User: Which surface of diaminopimelate epimerase from Actinomycetes does this 77-residue minibinder cover?

Target: MLPEESATVAVGERSWPSRNVNMGNPHAVAFVDDLAHAGDLLSAPPVSPAAVYPDGVNVEFVVDRGPRHVAMRVHERGSGETRSCGTGACAVAVATARRDGTDPAVTGLPATYTVDLPGGTLTITEHPDGAVDMTGAAVIVAEGTIDPAWLEAAGG

Starting binder: SNNIVILELRILAVNIQQIIVELDGRPVAEHPGIASREEFDLDVEVDVSSGRPIRIRVIAIVADPNDPSFGVPIEIR

Computed backbone of the complex, before any changes:
Amino acid sequence: MLPEESATVAVGERSWPSRNVNMGNPHAVAFVDDLAHAGDLLSAPPVSPAAVYPDGVNVEFVVDRGPRHVAMRVHERGSGETRSCGTGACAVAVATARRDGTDPAVTGLPATYTVDLPGGTLTITEHPDGAVDMTGAAVIVAEGTIDPAWLEAAGG
Amino acid sequence: SNNIVILELRILAVNIQQIIVELDGRPVAEHPGIASREEFDLDVEVDVSSGRPIRIRVIAIVADPNDPSFGVPIEIR
């Protein structure tokens, strides 16, 4: 279990402890009273000590919306604030489960959270084995047919 | 081996939260937990033993399907 005070996130005069979550990329998750407290997010919020994240970090700001329901904003490392971040939503759900005492590794039960983002809503389920599933709207973005004869000729 | 071919996809995902690839309606590859912009390779194992054409679909999980800002340029290598 990572300590809540491993890094502190600051915006102007406000600061918050952050929970470290790694989803293949680093996340610092701060639970705040109001998403407006994250400011304009035109620059990366300072995270101290900086040595915790030598290659930078994604910073999420999270408020409650009800049982198993949170809303977030994110400053993505290298990009700035974005409308939608899949790894960010996963990191938020993981951090929130630990805050709420619903950690699947402890309870033996999946933990499911609804995560609102500026760009929509995702449903995140963490399983006792550490797997994290993300559910959103499914859109077919490409489809086609693979001809085995063509594939062997072209690739072969 | 006689019957497995690797299809290498280069994908640029913009405002996409997950990519799932299906062959003949079965999920066979995925790239979960995408940041708002990510470029990656996805290897798809294709069983060509039947000799029949195989239907491929690339499915994006998005937070709002009506938001036109998402995009998924795909290159086959």

Advisor: It covers the target's exposed strand from Ala137 to Ile146, pairing with it through the backbone of its own residues 54 to 62. It also reaches the helix bearing Leu151, the Leu122 and Met134 patch, and the stretch from Glu76 to Gly86. Every structure and outcome here is a computed prediction, with no binding measurements behind it.

User: In the first trial, how does I34M rate? Binder Ile34 makes a backbone hydrogen bond with target Gly86.

Advisor: Neutral for predicted binding, most likely. Met34 loses that bond and rests against target Thr87, perhaps an even trade for a flexible side chain. The starting design remains the current lead.

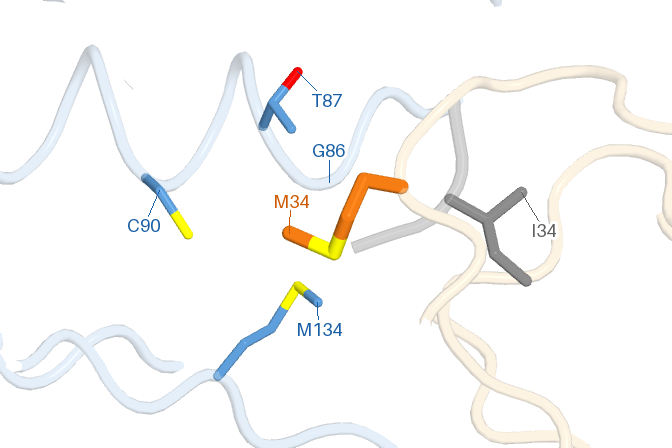
I34M near target Gly86, Thr87 and Met134, with the old side chain gray, the new one orange and target residues blue. Dashes in these pictures mark polar contacts in a single prediction; a bond that most other predictions lack is treated as absent in the text.

User: Could V5R+G33L boost affinity? Binder Val5 touches target Leu151, while Gly33 grazes Gly86, Thr87 and Met134.

Advisor: Yes, the predicted gain is large, and this becomes the current lead. Arg5 keeps the Leu151 contact and adds a salt bridge to target Glu152, while Leu33 only brushes Thr87. Binder Asn15 and Gln17 also gain contacts with target Ser84. Arginine's greasy stem and charged tip plausibly suit that helix, but neither mutation is isolated.

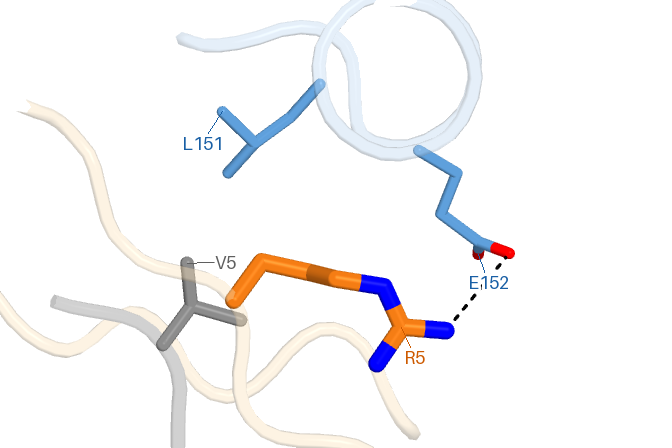
V5R beside target Leu151 and Glu152.

User: Does Q17D favour or disfavour binding? Binder Gln17 hydrogen-bonds to target Ser84 and lies against Gly86, Leu122 and Met134.

Advisor: It disfavours predicted binding. Asp17 bonds to Ser84 and the Gly86 backbone but no longer reaches Met134, and binder Ser36 loses a bond to target Glu76. A charge is probably costly beside this hydrophobic patch.

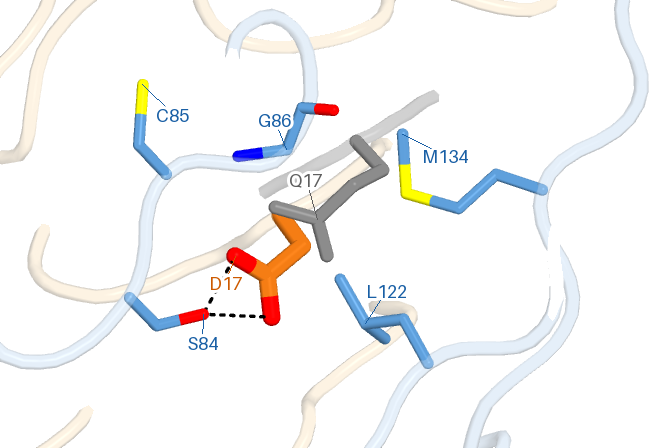
Q17D among target Ser84, Gly86, Leu122 and Met134.

User: What does I34F do to the interaction? In the current lead, binder Ile34 touches target Asn25 and Thr87, bonding to the latter through its backbone.

Advisor: It loosens the modelled interaction greatly. Phe34 touches Gly24 and Thr87, and its backbone bond moves to Asn25. A rigid ring may displace a loop that could accommodate methionine.

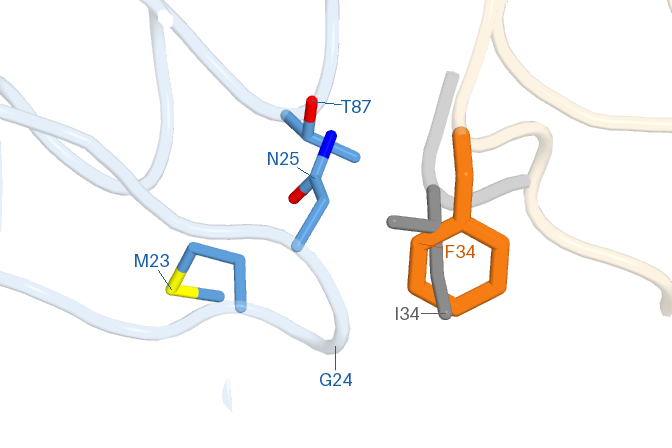
I34F beside target Gly24, Asn25 and Thr87.

User: Is Q17D+I59V predicted to improve on the current lead? Binder Gln17 spans target Ser84 to the hydrophobic patch, and Ile59 touches Ala138.

Advisor: No, it is a step backward, much like Q17D alone. Asp17 makes the same contacts as in that trial and Val59 still touches Ala138, so the aspartate probably accounts for the loss.

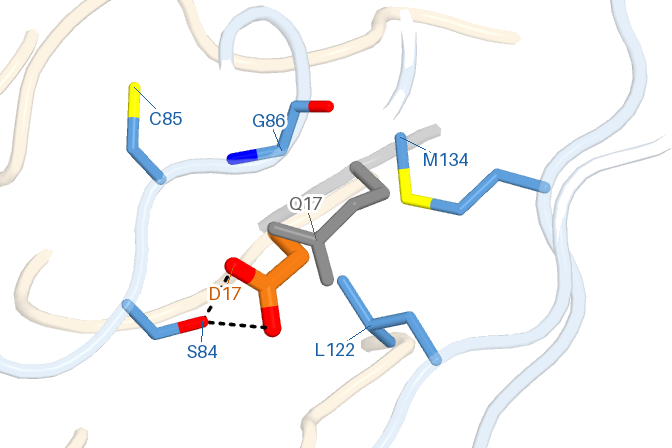
Q17D with target Ser84, Gly86, Leu122 and Met134.

User: Would V46Q+V58A outcompete the current lead? Binder Val46 contacts target Ile146 and Leu151, and Val58 sits against Val141 and Ala142.

Advisor: No, it is expected to lose by a wide margin. Gln46 has no stable target contact, and Ala58 keeps only its backbone pairing. Both give up hydrophobic packing, the likely cost, though their shares are unknown.

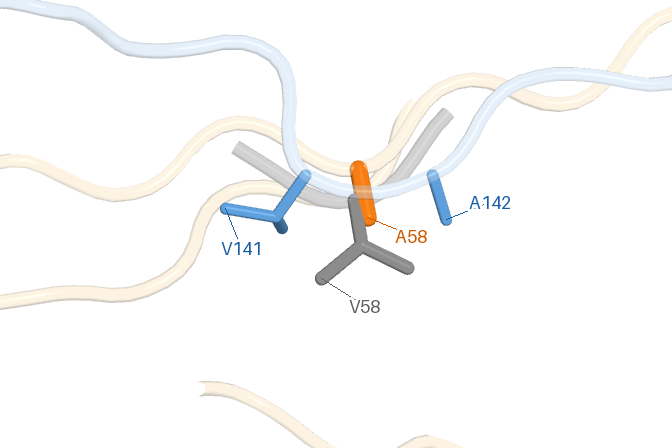
V58A opposite target Val141 and Ala142.

User: How does R57Q+A63M rate? Binder Arg57 lies along target Ile140 and Glu143, while Ala63 touches Gly120 and Leu122 and pairs with the Thr121 backbone.

Advisor: Very harmful, by the prediction. Gln57 hydrogen-bonds to Glu143 but leaves Ile140. Met63 loses the Thr121 pairing and pushes toward target Ser84, which binder Gln17 no longer bonds to. Crowding is plausible, but either mutation could be responsible.

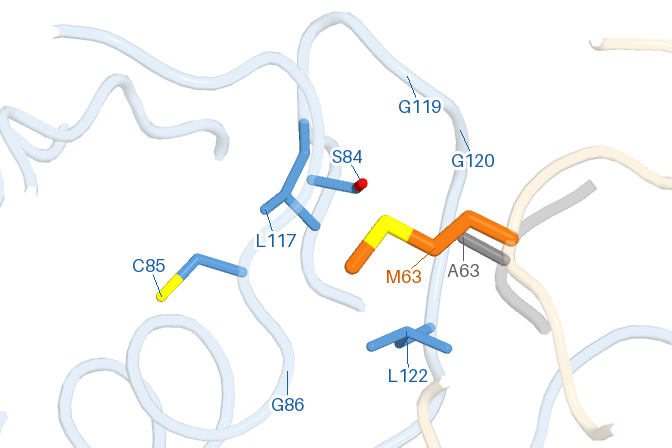
A63M among target Ser84, Cys85, Leu117, Gly120 and Leu122.

User: Could S36K+D67K strengthen binding? Binder Ser36 bonds to target Glu76 and touches Thr82, while Asp67 forms a salt bridge with Arg83 and touches Gly119.

Advisor: No, predicted binding drops sharply. The variant has no reliable placement, so its contacts cannot be read. Lys67 would put like charges together at Arg83, and Lys36 may be too long for the serine's spot.

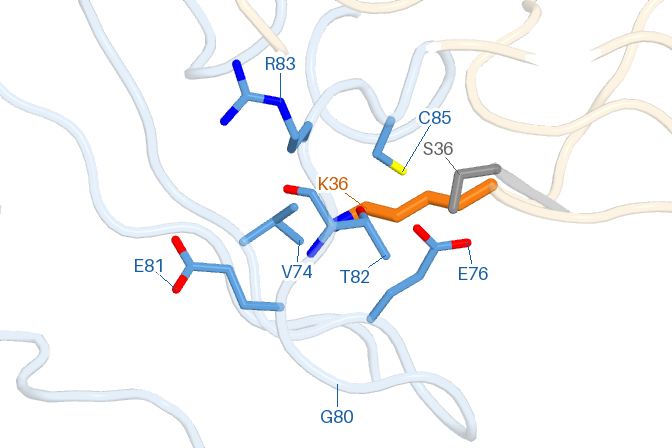
S36K near target Glu76, Thr82 and Arg83, with the variant laid onto the earlier design's pose.

User: Does Q17D+R57H favour binding? Binder Gln17 bonds to target Ser84, and Arg57 rests on Ile140 and Glu143.

Advisor: It strongly disfavours predicted binding. Asp17 behaves as before, while His57 keeps both neighbours and hydrogen-bonds to Glu143. The result is poorer than Q17D alone, suggesting that arginine's positive charge is useful near that glutamate.

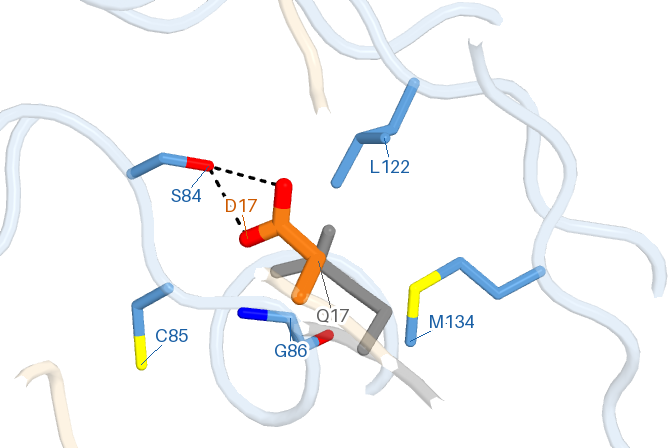
Q17D near target Ser84, Gly86, Leu122 and Met134.

User: What does L33Q+R52Y do? Binder Leu33 only skims target Thr87, as Arg52 does Pro148.

Advisor: It loosens the modelled interaction a great deal. Both replacements remain just as peripheral, although binder Asn15 and Gln17 lose contacts with target Ser84. The mutated residues' own contacts do not explain the drop.

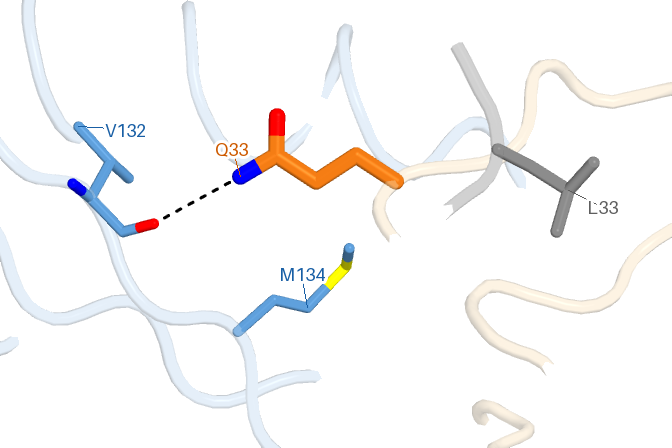
L33Q with target Val132 and Met134.

User: Is I56Y a predicted improvement? Binder Ile56 pairs with the backbone of target Gly144 and touches Ile146.

Advisor: No, it is roughly equal, so the current lead stays. Tyr56 keeps the pairing and spreads over Glu143 to Ile146. The added surface may be offset by losing the bridge from binder Arg5 to target Glu152 and the Val46 contact with target Leu151.

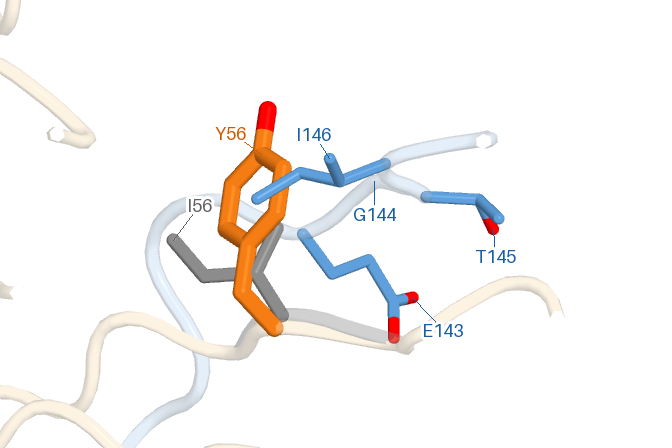
I56Y along target Glu143 to Ile146.

User: Would Q17E outcompete the current lead? Binder Gln17 bonds to both the side chain and backbone of target Ser84, beside Leu122 and Met134.

Advisor: No, it is predicted to lose heavily. Glu17 bonds to Ser84 and the Gly86 backbone and still touches Leu122 and Met134, but binder Ser36 loses its bonds to target Glu76. Glutamate is nearly glutamine's shape, which points to charge as the problem.

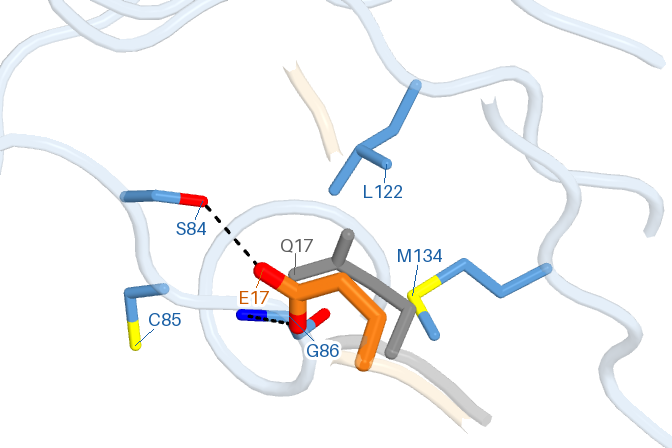
Q17E among target Ser84, Gly86, Leu122 and Met134.

User: How would you rate A35F+R52Q? Binder Ala35 grazes target Glu76, and Arg52 grazes Pro148.

Advisor: Most likely harmful to predicted binding. Phe35 just reaches Asn25 and Glu76, and Gln52 stays at the fringe of Pro148. The contacts offer no clear explanation.

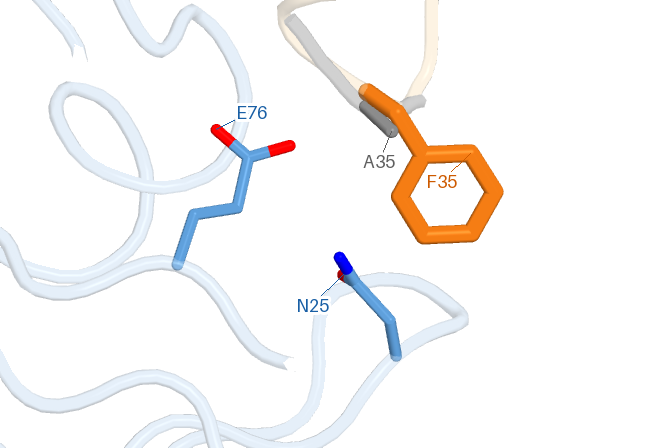
A35F near target Asn25 and Glu76.

User: Could I59V+A60K raise affinity? Binder Ile59 touches target Ala138, while Ala60 pairs with the Val139 backbone and touches Val141.

Advisor: No, a large reduction is predicted. Val59 retains Ala138, and Lys60 keeps the pairing while lying on both valines. I59V added no evident cost to Q17D, so suspicion falls on placing a long, charged residue on that hydrophobic face.

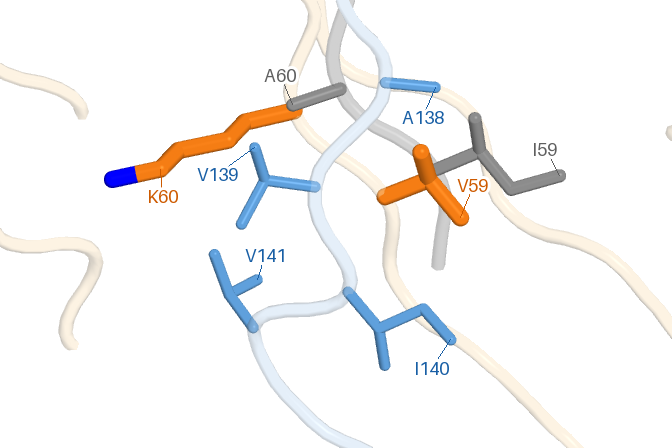
A60K and I59V along target Ala138 to Val141.

User: Does D67L favour or disfavour binding? Binder Asp67 forms the salt bridge with target Arg83 and touches Gly119.

Advisor: It strongly disfavours predicted binding, and no dependable pose emerges. Leucine cannot pair with arginine's charge, so that bridge probably anchors this binder loop.

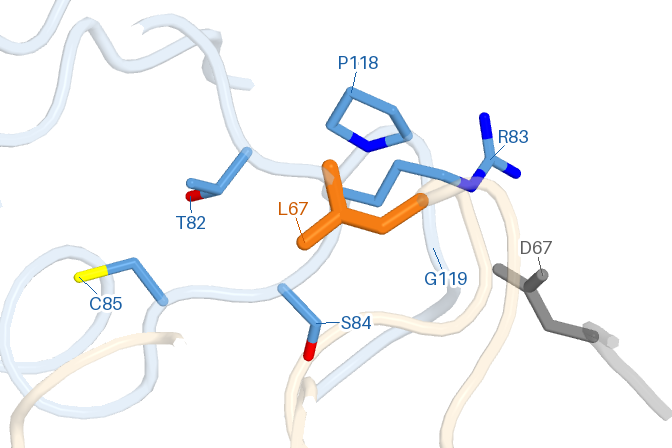
D67L near target Arg83 and Gly119, with the variant laid onto the earlier design's pose.

User: What does A63P do? Binder Ala63 nestles against target Gly120 and Leu122, with a backbone bond to Thr121.

Advisor: It greatly loosens the modelled interaction. Pro63 keeps that bond and additionally presses on Ser84 and Gly119, while binder Asn15 and Gln17 lose contacts with target Ser84. As with methionine, the site may lack room for more than alanine.

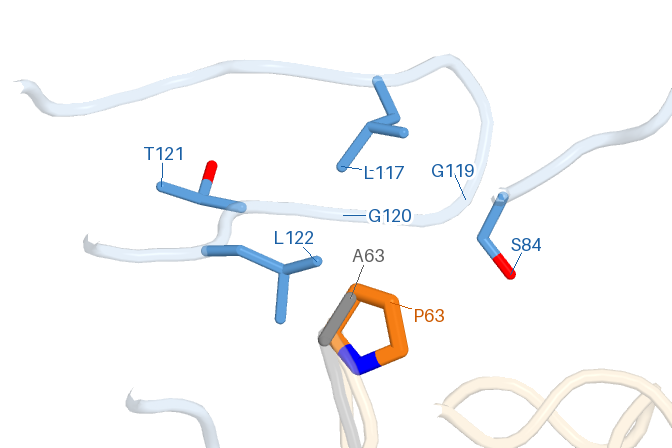
A63P beside target Ser84 and Gly119 to Leu122.

User: Is L23I+P65R predicted to be an improvement? Binder Leu23 brushes target Ile146, and Pro65 rests on Ala137.

Advisor: No, the two are about level, and the current lead is kept. Ile23 makes no lasting target contact, while Arg65 keeps Ala137 and bonds to the Ala138 backbone. Losses elsewhere, including binder Val46 leaving target Ile146, may cancel the gain.

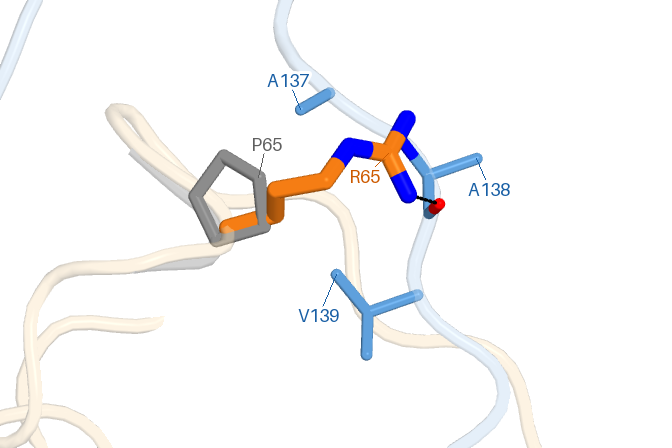
P65R beside target Ala137, Ala138 and Val139.

User: Would Q17I outcompete the current lead? Binder Gln17 has its hydrogen bonds to target Ser84 and its contacts with Gly86, Leu122 and Met134.

Advisor: Yes, it is predicted to win, and it becomes the current lead. Ile17 drops those bonds and sits against Leu122 and Met134, while binder Asn15 now bonds to the Ser84 backbone. Together with the acidic variants, this suggests that the patch prefers a hydrophobic partner.

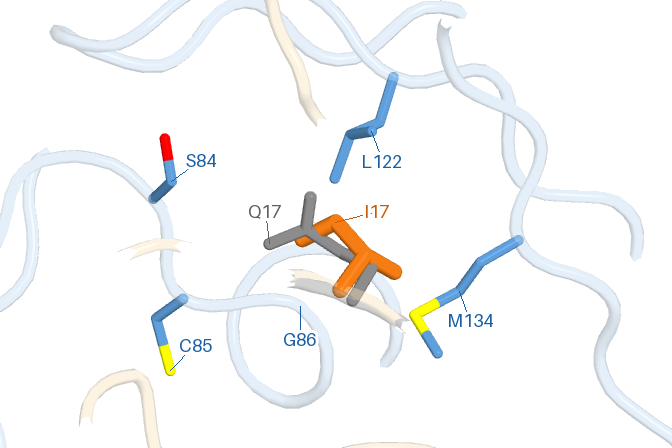
Q17I among target Ser84, Gly86, Leu122 and Met134.

User: How does P68F+R77Q rate? Neither binder Pro68 nor Arg77 touches the target consistently.

Advisor: Very harmful, the prediction indicates. Phe68 reaches target Val139 and Val141, and Gln77 makes no regular contact. However, binder Ser69 loses its bond to target Arg83, and Asp67 leaves Gly119. Proline may have held that loop in shape, though P68F is not isolated.

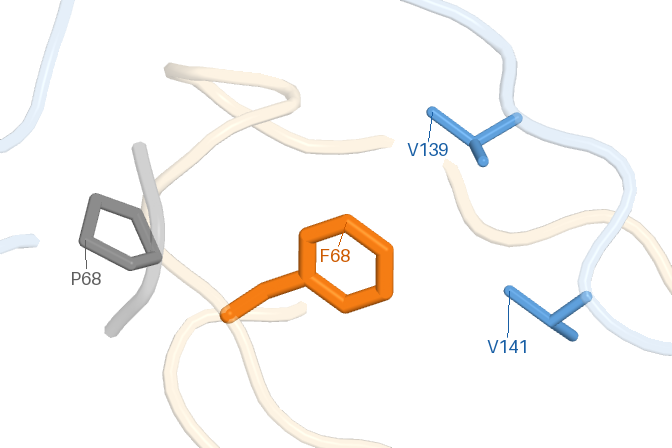
P68F near target Val139 and Val141, with the old binder laid onto the new pose.

User: Which design is best overall, and what does this target want from a binder?

Advisor: The best carries V5R+G33L+Q17I. It is predicted to bind far better than the starting design, with a confidently modelled interface.

Final binder: SNNIRILELRILAVNIIQIIVELDGRPVAEHPLIASREEFDLDVEVDVSSGRPIRIRVIAIVADPNDPSFGVPIEIR

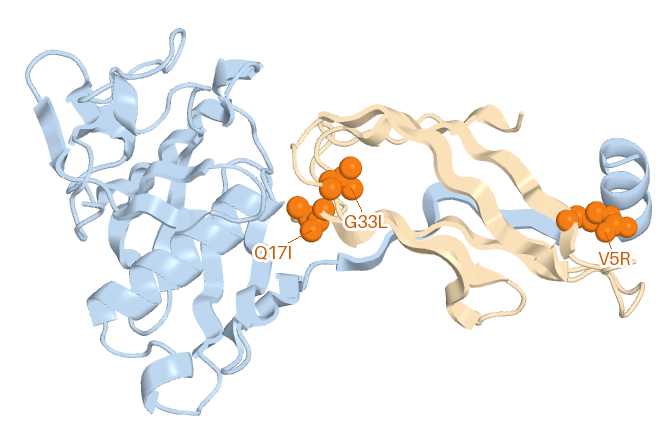
The final complex, with the target pale blue, the binder pale orange and side chains that differ from the start as orange spheres.

Advisor: The predictions favour a binder strand, residues 54 to 62, paired with target Ala137 to Ile146 and backed by hydrophobic side chains such as Val46 and Val58. They favour isoleucine at binder position 17 against target Leu122 and Met134, an aliphatic residue at 34, and small residues at 63 and probably 60.

Around that core, they favour complementary polar pairs, above all binder Asp67 with target Arg83. The best design also sets binder Arg5 against target Glu152, Arg57 beside Glu143, Ser36 on Glu76 and Asn15 on Ser84, though these are not tested singly.

They disfavour acids at binder position 17, phenylalanine at 34, proline at 63 and losing the acid at 67. Added contact is not enough in itself: Tyr56 only breaks even, and several bulkier variants touch more of the target while their predicted binding falls.